Engineer: What surface does the binder cover?

Analyst: Two helices and their neighbouring loops on an HMA domain-containing protein from the Microgenomates group, a patch mixing acidic, amide and hydrophobic side chains. Every structure and binding effect here is a computer prediction, not a measurement.

Engineer: The target sequence is: MITKQIFKIEGMHCTSCSLLIEGDLEDLNGVLNAQANYVRSECLVEFDDEQLNTEVIIGTVAQIGYKLQPLT

The starting nanobody, numbered sequentially along its chain, is: QVQLQESGGGLVQAGGSLRLSCAASGTDDSKAIWGWYRQAPGKQREWVAGIFHRGFILYADFVKGRFTISRDNAKNTVFLQMNSLKPEDTAVYYCNRIDRYREPGDNPWGKGTQVTVSS

Computed backbone of the complex, before any changes:
């Protein structure tokens, strides 16, 4: 099932950081789209919840230094 | 096709330890993300721990320092050292692997290994 999840981003202090987040997430098998918004400090991820989960998404972004917290 | 095989499960008394292994075949890509999951009867599968391609490690809150994930990239194997086991840790444990640049297809799951913790 395709799920849309919005995350709050902590630690994002530059606009180029959103491109790194989007790129790393979109490289994952099972992620369809990732949109990081610097001004809102939010990331929207569309993913197949049969292929991966929010813990993998959170860890991928944490690996590059940013913390995601699910908003809804 | 990538295949995963878990091993190391068994019956152990509370407070005991087990070491799980999961070996991958059909791939030589070291850029994968490894995960351990568990599923108790009548419950949804839940994430336990993950190790990411650059070595970052993340654990579920219930682990509380009792489990350690590690990997051997040369052997395409991930491990889960489980200490201070509790009856609530009883479940079938699965490994999972997510490649970053693979051809389209489902991320592989292992067949699972039973862990039973008696009180």
């Amino acid at each position: 099932m395709i799920t849309k999840q919005i995350f709050k981003i902590e630690g994002m202090h530059c606009t180029s950081c959103s491109l790194l987040i989007e790129g790393d997430l979109e490289d994952l098998n099972g992620v369809l789209n990732a949109q990081a918004n610097y001004v809102r400090s939010e990331c929207l991820v569309e993913f197949d919840d049969e292929q991966l989960n929010t813990e993998v998404i959170i860890g991928t972004v944490a690996q590059i230094g940013y913390k995601l917290q699910p908003l809804t | 096709q990538v295949q995963l095989q878990e091993s190391g499960g068994g019956l152990v008394q509370a407070g005991g330890s087990l070491r799980l292994s999961c070996a991958a075949s059909g791939t030589d890509d070291s850029k994968a993300i490894w995960g351990w999951y568990r599923q108790a009867p009548g419950k949804q599968r839940e994430w336990v721990a993950g190790i990411f391609h650059r070595g970052f490690i993340l654990y579920a809150d219930f682990v509380k320092g009792r489990f350690t994930i590690s990997r051997d990239n040369a052997k395409n194997t991930v491990f889960l050292q489980m200490n201070s086991l509790k009856p609530e840790d009883t479940a079938v444990y699965y490994c999972n692997r997510i490649d970053r640049y693979r051809e389209p297809g489902d991320n592989p799951w292992g067949k699972g290994t039973q862990v039973t913790v008696s009180s």

That is our incumbent until something beats it, and replacements always refer to the binder. In CDR2, F52 rests on target V56, G59 and T60, and F56 on target A62 and Q63. In CDR3, N107 hydrogen-bonds to target N29 and Q51. Is predicted binding increased, decreased or unchanged by F52Y, F56Y and N107E?

Analyst: Sharply decreased, with no reliable pose. Glutamate lacks asparagine's hydrogen-bond donor, which may matter, but any of the three could be responsible.

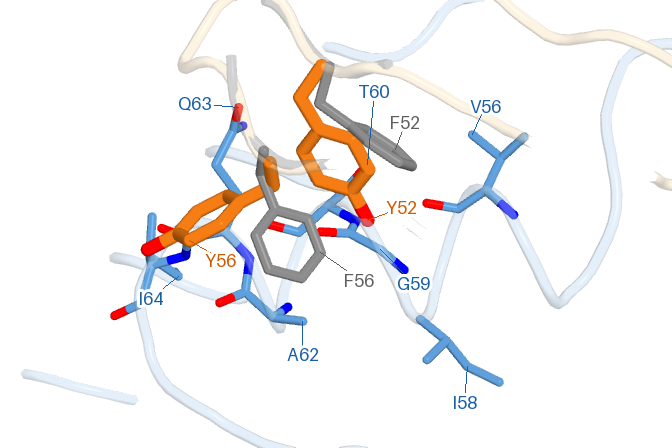
F52Y and F56Y overlaid on the incumbent's pose near target V56, G59 and Q63, with old side chains gray, new ones orange and target residues blue. The close-ups each come from a single predicted structure, whose polar contacts are dashed; the text goes by what most predictions agree on, which may be fewer bonds.

Engineer: In CDR3, I98 touches target V56, R100 forms salt bridges with target D24 and D27, and G105's backbone bonds to target N29. Is I98S, R100I, G105S affinity-enhancing, affinity-reducing or neutral?

Analyst: Strongly affinity-reducing, as modelled. No dependable pose emerges; sacrificing hydrophobic contact, charge pairing and glycine's flexibility together may be too much.

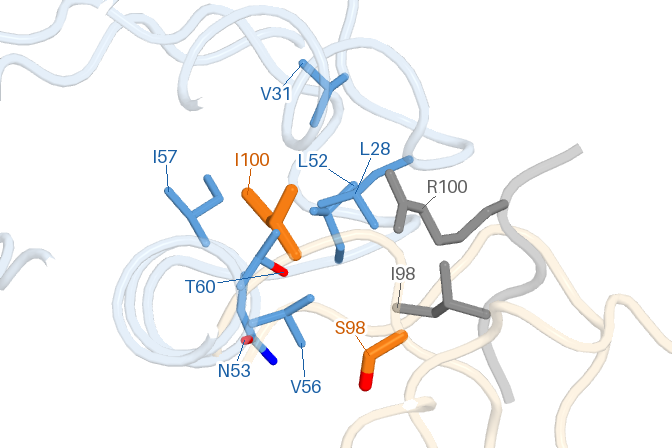
R100I and I98S overlaid on the incumbent's pose near target L28 and V56.

Engineer: R54 in CDR2 contacts target Q63, and D106 in CDR3 hydrogen-bonds to target Q51. Would I regret ordering R54W with D106G?

Analyst: Probably; predicted binding gets much worse, and placement is uncertain. Glycine cannot supply a side-chain bond, though the bulky tryptophan could also contribute.

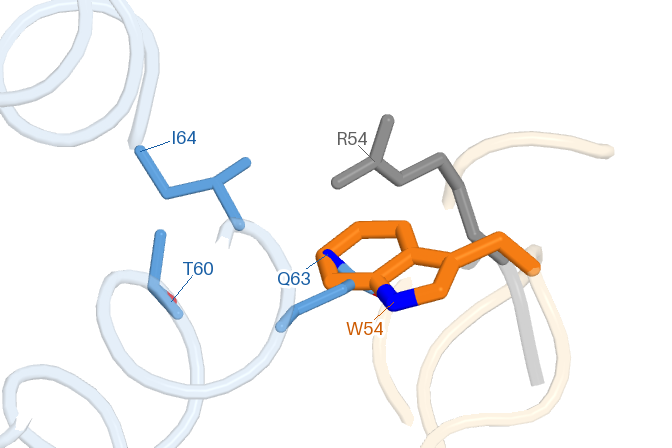
R54W overlaid on the incumbent's pose near target Q63 and I64.

Engineer: F56 lies on target A62 and Q63, L58 grazes target E55 and G59, and D99 grazes target D27 and N29. Are F56Y, L58I and D99T likely to make the binder stickier?

Analyst: No, it is predicted to be less sticky. Without a trustworthy pose, the cause stays open.

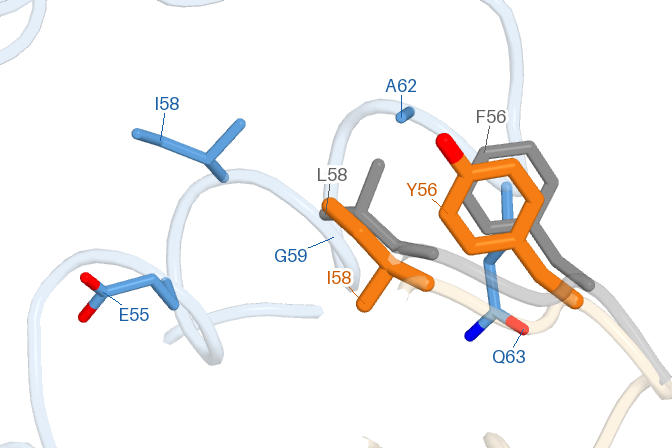
F56Y and L58I near target E55, G59, A62 and Q63.

Engineer: R102 in CDR3 has no consistent target contact. Classify the effect of R102K.

Analyst: Predicted binding is about unchanged, so the incumbent stays. Lysine finds no partner either and keeps the charge, though neighbouring Y101 stops packing against target D27.

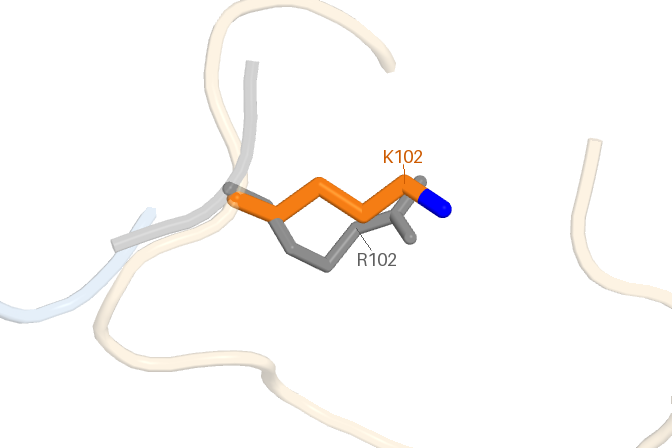
R102K, with no target residue close enough to draw.

Engineer: I98 touches target V56, while D99 only brushes target D27 and N29. How would you class the I98V, D99E variant?

Analyst: Affinity-enhancing in the prediction, and it becomes the incumbent. V98 touches target L28 as well as V56, and E99 bonds backbone to backbone with target N29. Binder W47, F56 and L58 gain packing along the target helix, suggesting that the pair lets the whole nanobody settle closer.

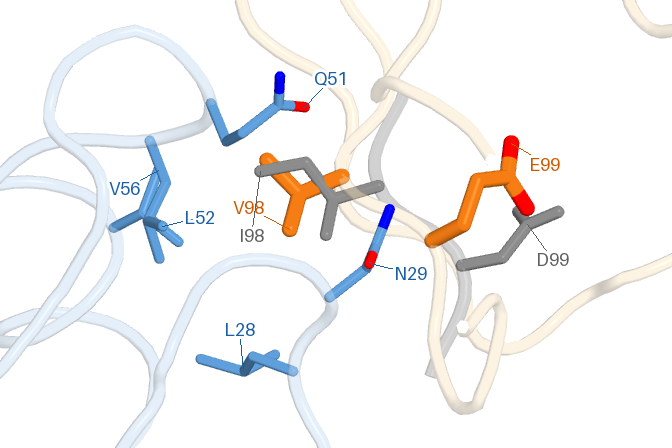
I98V and D99E near target L28, N29 and V56.

Engineer: D106 packs against and hydrogen-bonds to target Q51. Is D106Y an order I'd regret?

Analyst: Probably; modelled binding gets worse. Tyrosine only skims target N29 and Q51. A short hydrogen-bond acceptor seems to fit that glutamine better than a large ring.

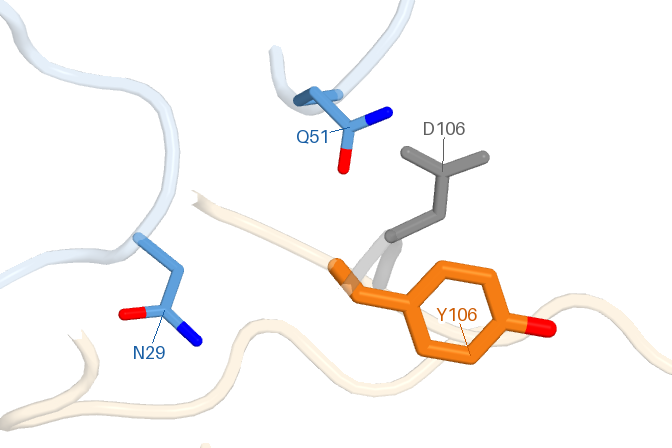
D106Y near target N29 and Q51.

Engineer: V98 sits on target L28 and V56, R100 forms a salt bridge with target D27, and Y101 hydrogen-bonds to that same aspartate. Any stickier with V98R, R100Y and Y101W?

Analyst: No, far less sticky by prediction, with no credible pose. Forcing a long, charged arginine onto a hydrophobic spot is one plausible cause.

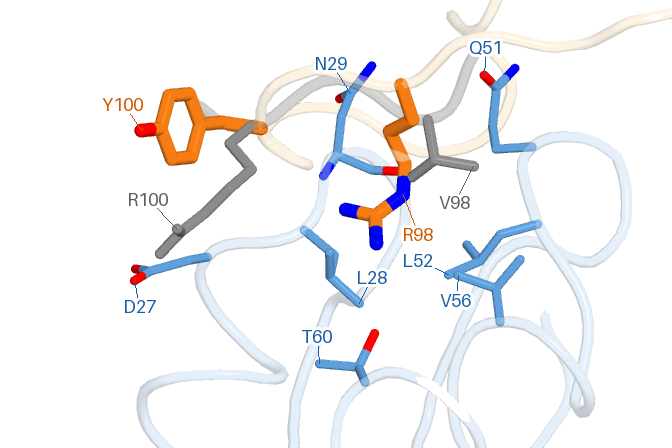
R100Y and V98R overlaid on the incumbent's pose near target D27, L28 and V56.

Engineer: F56 covers target G59, A62 and Q63, and L58 leans on target E55. What is the effect of F56Y with L58F?

Analyst: A large predicted decrease. Both keep their partners, and R100 even gains contacts with target D24 and L28, so the contacts don't explain it.

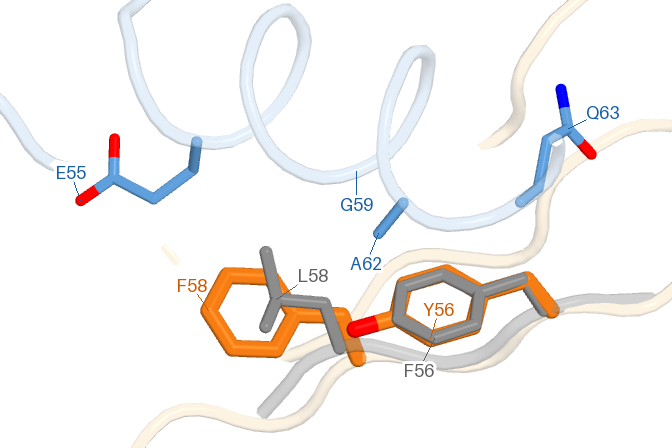
F56Y and L58F near target E55, G59, A62 and Q63.

Engineer: Y101 packs on target D27 and hydrogen-bonds to it, partly through the backbone. Is Y101R enhancing, reducing or neutral?

Analyst: Predicted to enhance affinity, giving a new incumbent. Arginine keeps the packing and backbone bond with D27 and reaches the backbone of target E26 and V31. Its long side chain and multiple donors probably suit exposed carbonyls there, outweighing the loss of binder H53's bond to target Q63 and R100's salt bridge.

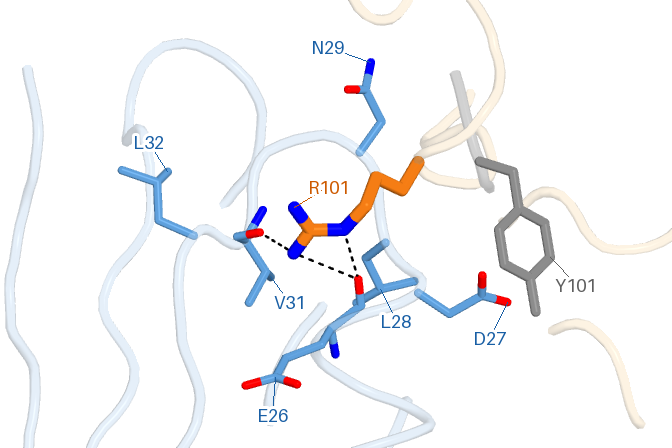
Y101R near target E26, D27 and V31.

Engineer: F52 lies on target V56, G59 and T60, F56 on target G59, A62 and Q63, and R100 on target D27. Would I regret F52Y, F56W and R100Y?

Analyst: Probably; computed binding is much worse. Y52 adds a bond to target E55's backbone and Y100 reaches target L28, but W56 leaves target G59, and binder W47, L58 and V98 each lose packing. The larger rings may disturb the fit.

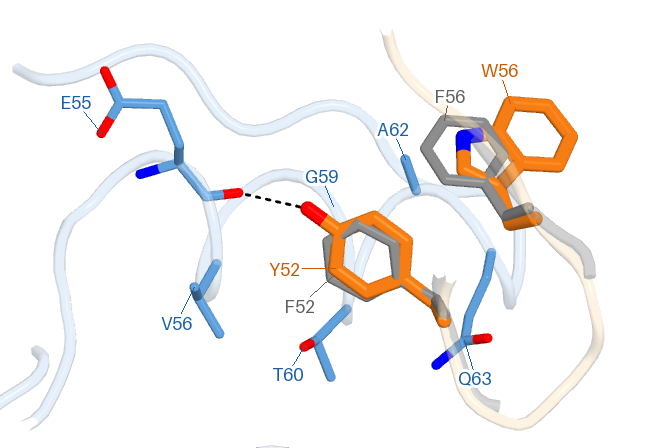
F52Y and F56W near target E55, V56, G59 and Q63.

Engineer: R101 bonds to the backbone of target E26, D27 and V31, and N107 to target N29 and Q51. Would R101Y with N107T be stickier?

Analyst: No, the prediction is far less sticky, with no settled pose. This undoes the earlier gain, and threonine probably cannot reproduce asparagine's bonds.

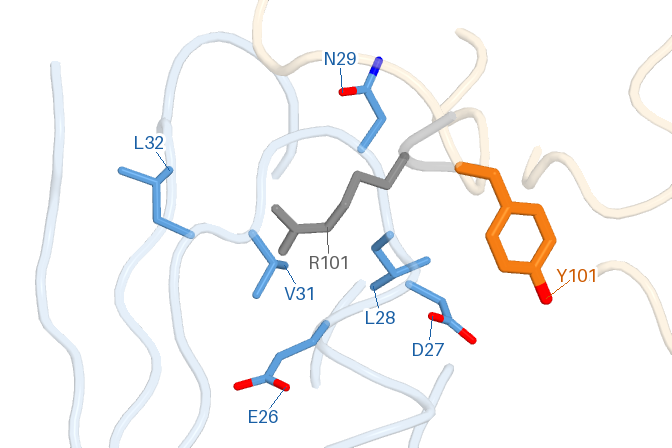
R101Y near target E26, D27 and V31.

Engineer: H53 grazes target Q63, R54 packs on it and bonds through its own backbone, and R100 touches target D27. Classify the effect of H53N, R54L and R100L.

Analyst: Predicted binding is increased, and this design takes over as incumbent. Binder N53 hydrogen-bonds to target Q63, L54 preserves both of arginine's contacts, and L100 just brushes target D27 and L28. R102 takes over the bond to target E26's backbone from R101. The amide pairing may help, but no replacement can be credited alone.

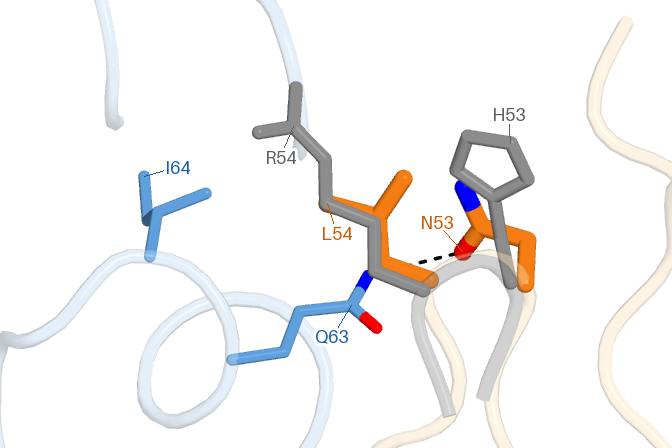
R54L and H53N near target Q63 and I64.

Engineer: In CDR3, E99 and E103 both bond to target N29 through their backbones. Which class is E99G, E103F?

Analyst: Affinity-reducing, as computed. G99 keeps its bond, F103 has no lasting contact, and binder L58, R102 and D106 each lose an interaction. The original side chains may help hold the loop's shape.

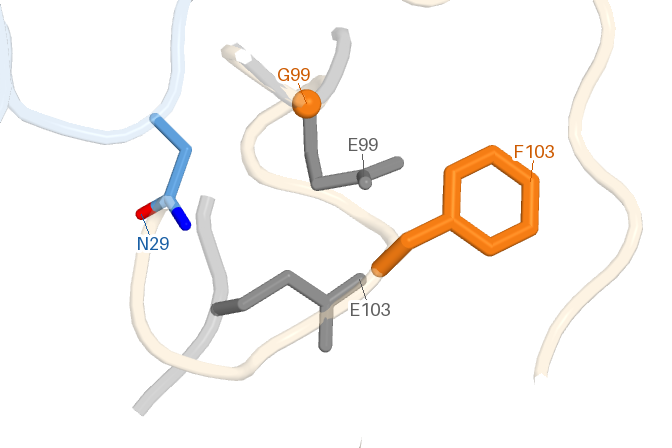
E99G and E103F near target N29.

Engineer: L54 contacts target Q63, and R102 now bonds to the backbone of target E26, V31 and L32. Any regret in ordering L54R with R102K?

Analyst: Not really; predicted binding is about level, and the incumbent stays. R54 adds a salt bridge to target D24 and packing on target I64. K102 keeps only the V31 bond among the three, and R101 loses its bond to target D27. Gains and losses may cancel.

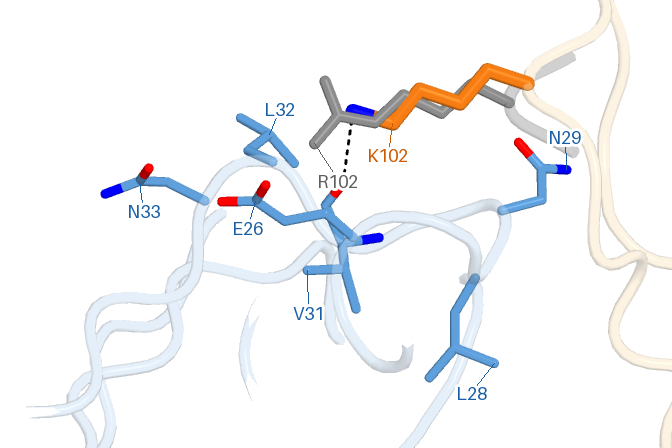
R102K near target E26, V31 and L32.

Engineer: N107 bonds to the backbones of target N29 and Q51, and also to N29's side chain. Is N107G likely stickier?

Analyst: No, it is expected to be far less sticky, and no convincing pose remains. This single replacement suggests that the asparagine is an anchor bridging two target loops.

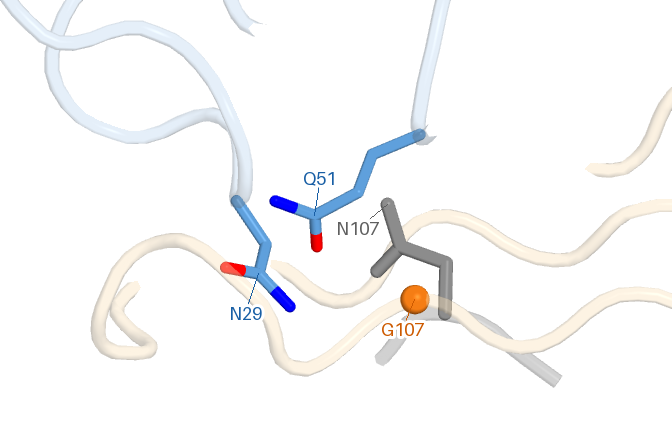
N107G near target N29 and Q51.

Engineer: Binder N53 bonds to target Q63, L100 brushes target D27 and L28, and N107 bridges target N29 and Q51. What is the effect of N53E, L100V and N107P?

Analyst: Greatly decreased predicted binding. E53 and V100 keep their contacts, but P107 merely packs on target E50 and Q51, and binder V98, R102 and D106 each lose an interaction. Proline donates no hydrogen bonds, making it the likeliest cause.

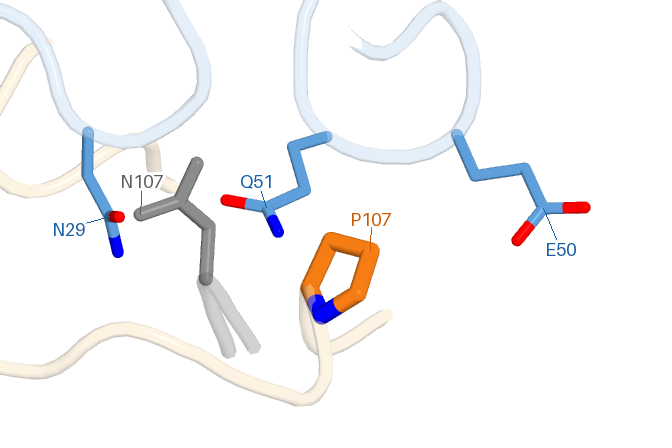
N107P near target N29, E50 and Q51.

Engineer: I33 in CDR1 lightly touches target L28, V56 and T60, and E103's backbone bonds to target N29. Classify the I33L, E103Q variant.

Analyst: Affinity-reducing in the model. L33 packs on target L28 and Q103 keeps the bond, but F56 loses target G59 and L58 loses target E55. The binder may shift on the helix.

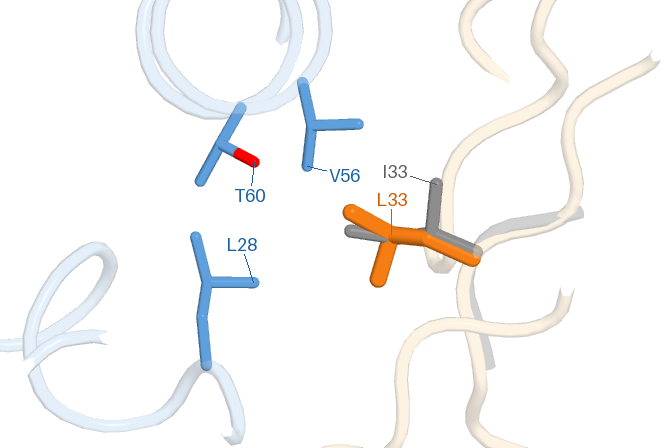
I33L near target L28, V56 and T60.

Engineer: Which design is best overall?

Analyst: The one carrying H53N, R54L, I98V, D99E, R100L and Y101R, predicted to bind far better than the start, with a confident interface. Its sequence is: QVQLQESGGGLVQAGGSLRLSCAASGTDDSKAIWGWYRQAPGKQREWVAGIFNLGFILYADFVKGRFTISRDNAKNTVFLQMNSLKPEDTAVYYCNRVELRREPGDNPWGKGTQVTVSS

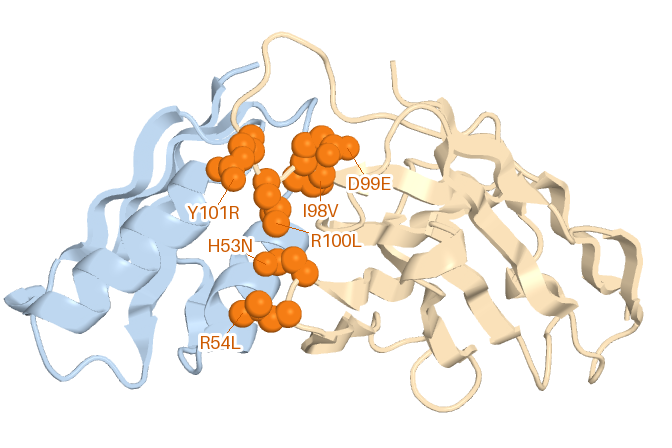
The whole final complex, target pale blue and binder pale orange, with side chains that differ from the start as orange spheres.

Engineer: What does this target want from a binder?

Analyst: The predictions favor hydrophobic cover along the target helix from E55 to Q63, supplied by binder W47, F52, F56 and L58, with compact V98 against target L28, L52 and V56. Binder Y37 bonds to target N53, and binder N53 to target Q63.

Around the target loops, they favor hydrogen bonds: binder N107 bridging target N29 and Q51, D106 meeting target Q51, and arginines at 101 and 102 facing the target backbone from E26 to L32. The best design needs no salt bridge from position 54 or 100.

They argue against replacing N107 or putting a large ring at 106. Larger aromatics at 52, 56 and 58, and serine or arginine at 98, also fare poorly, though only in combined replacements, so those warnings are less certain.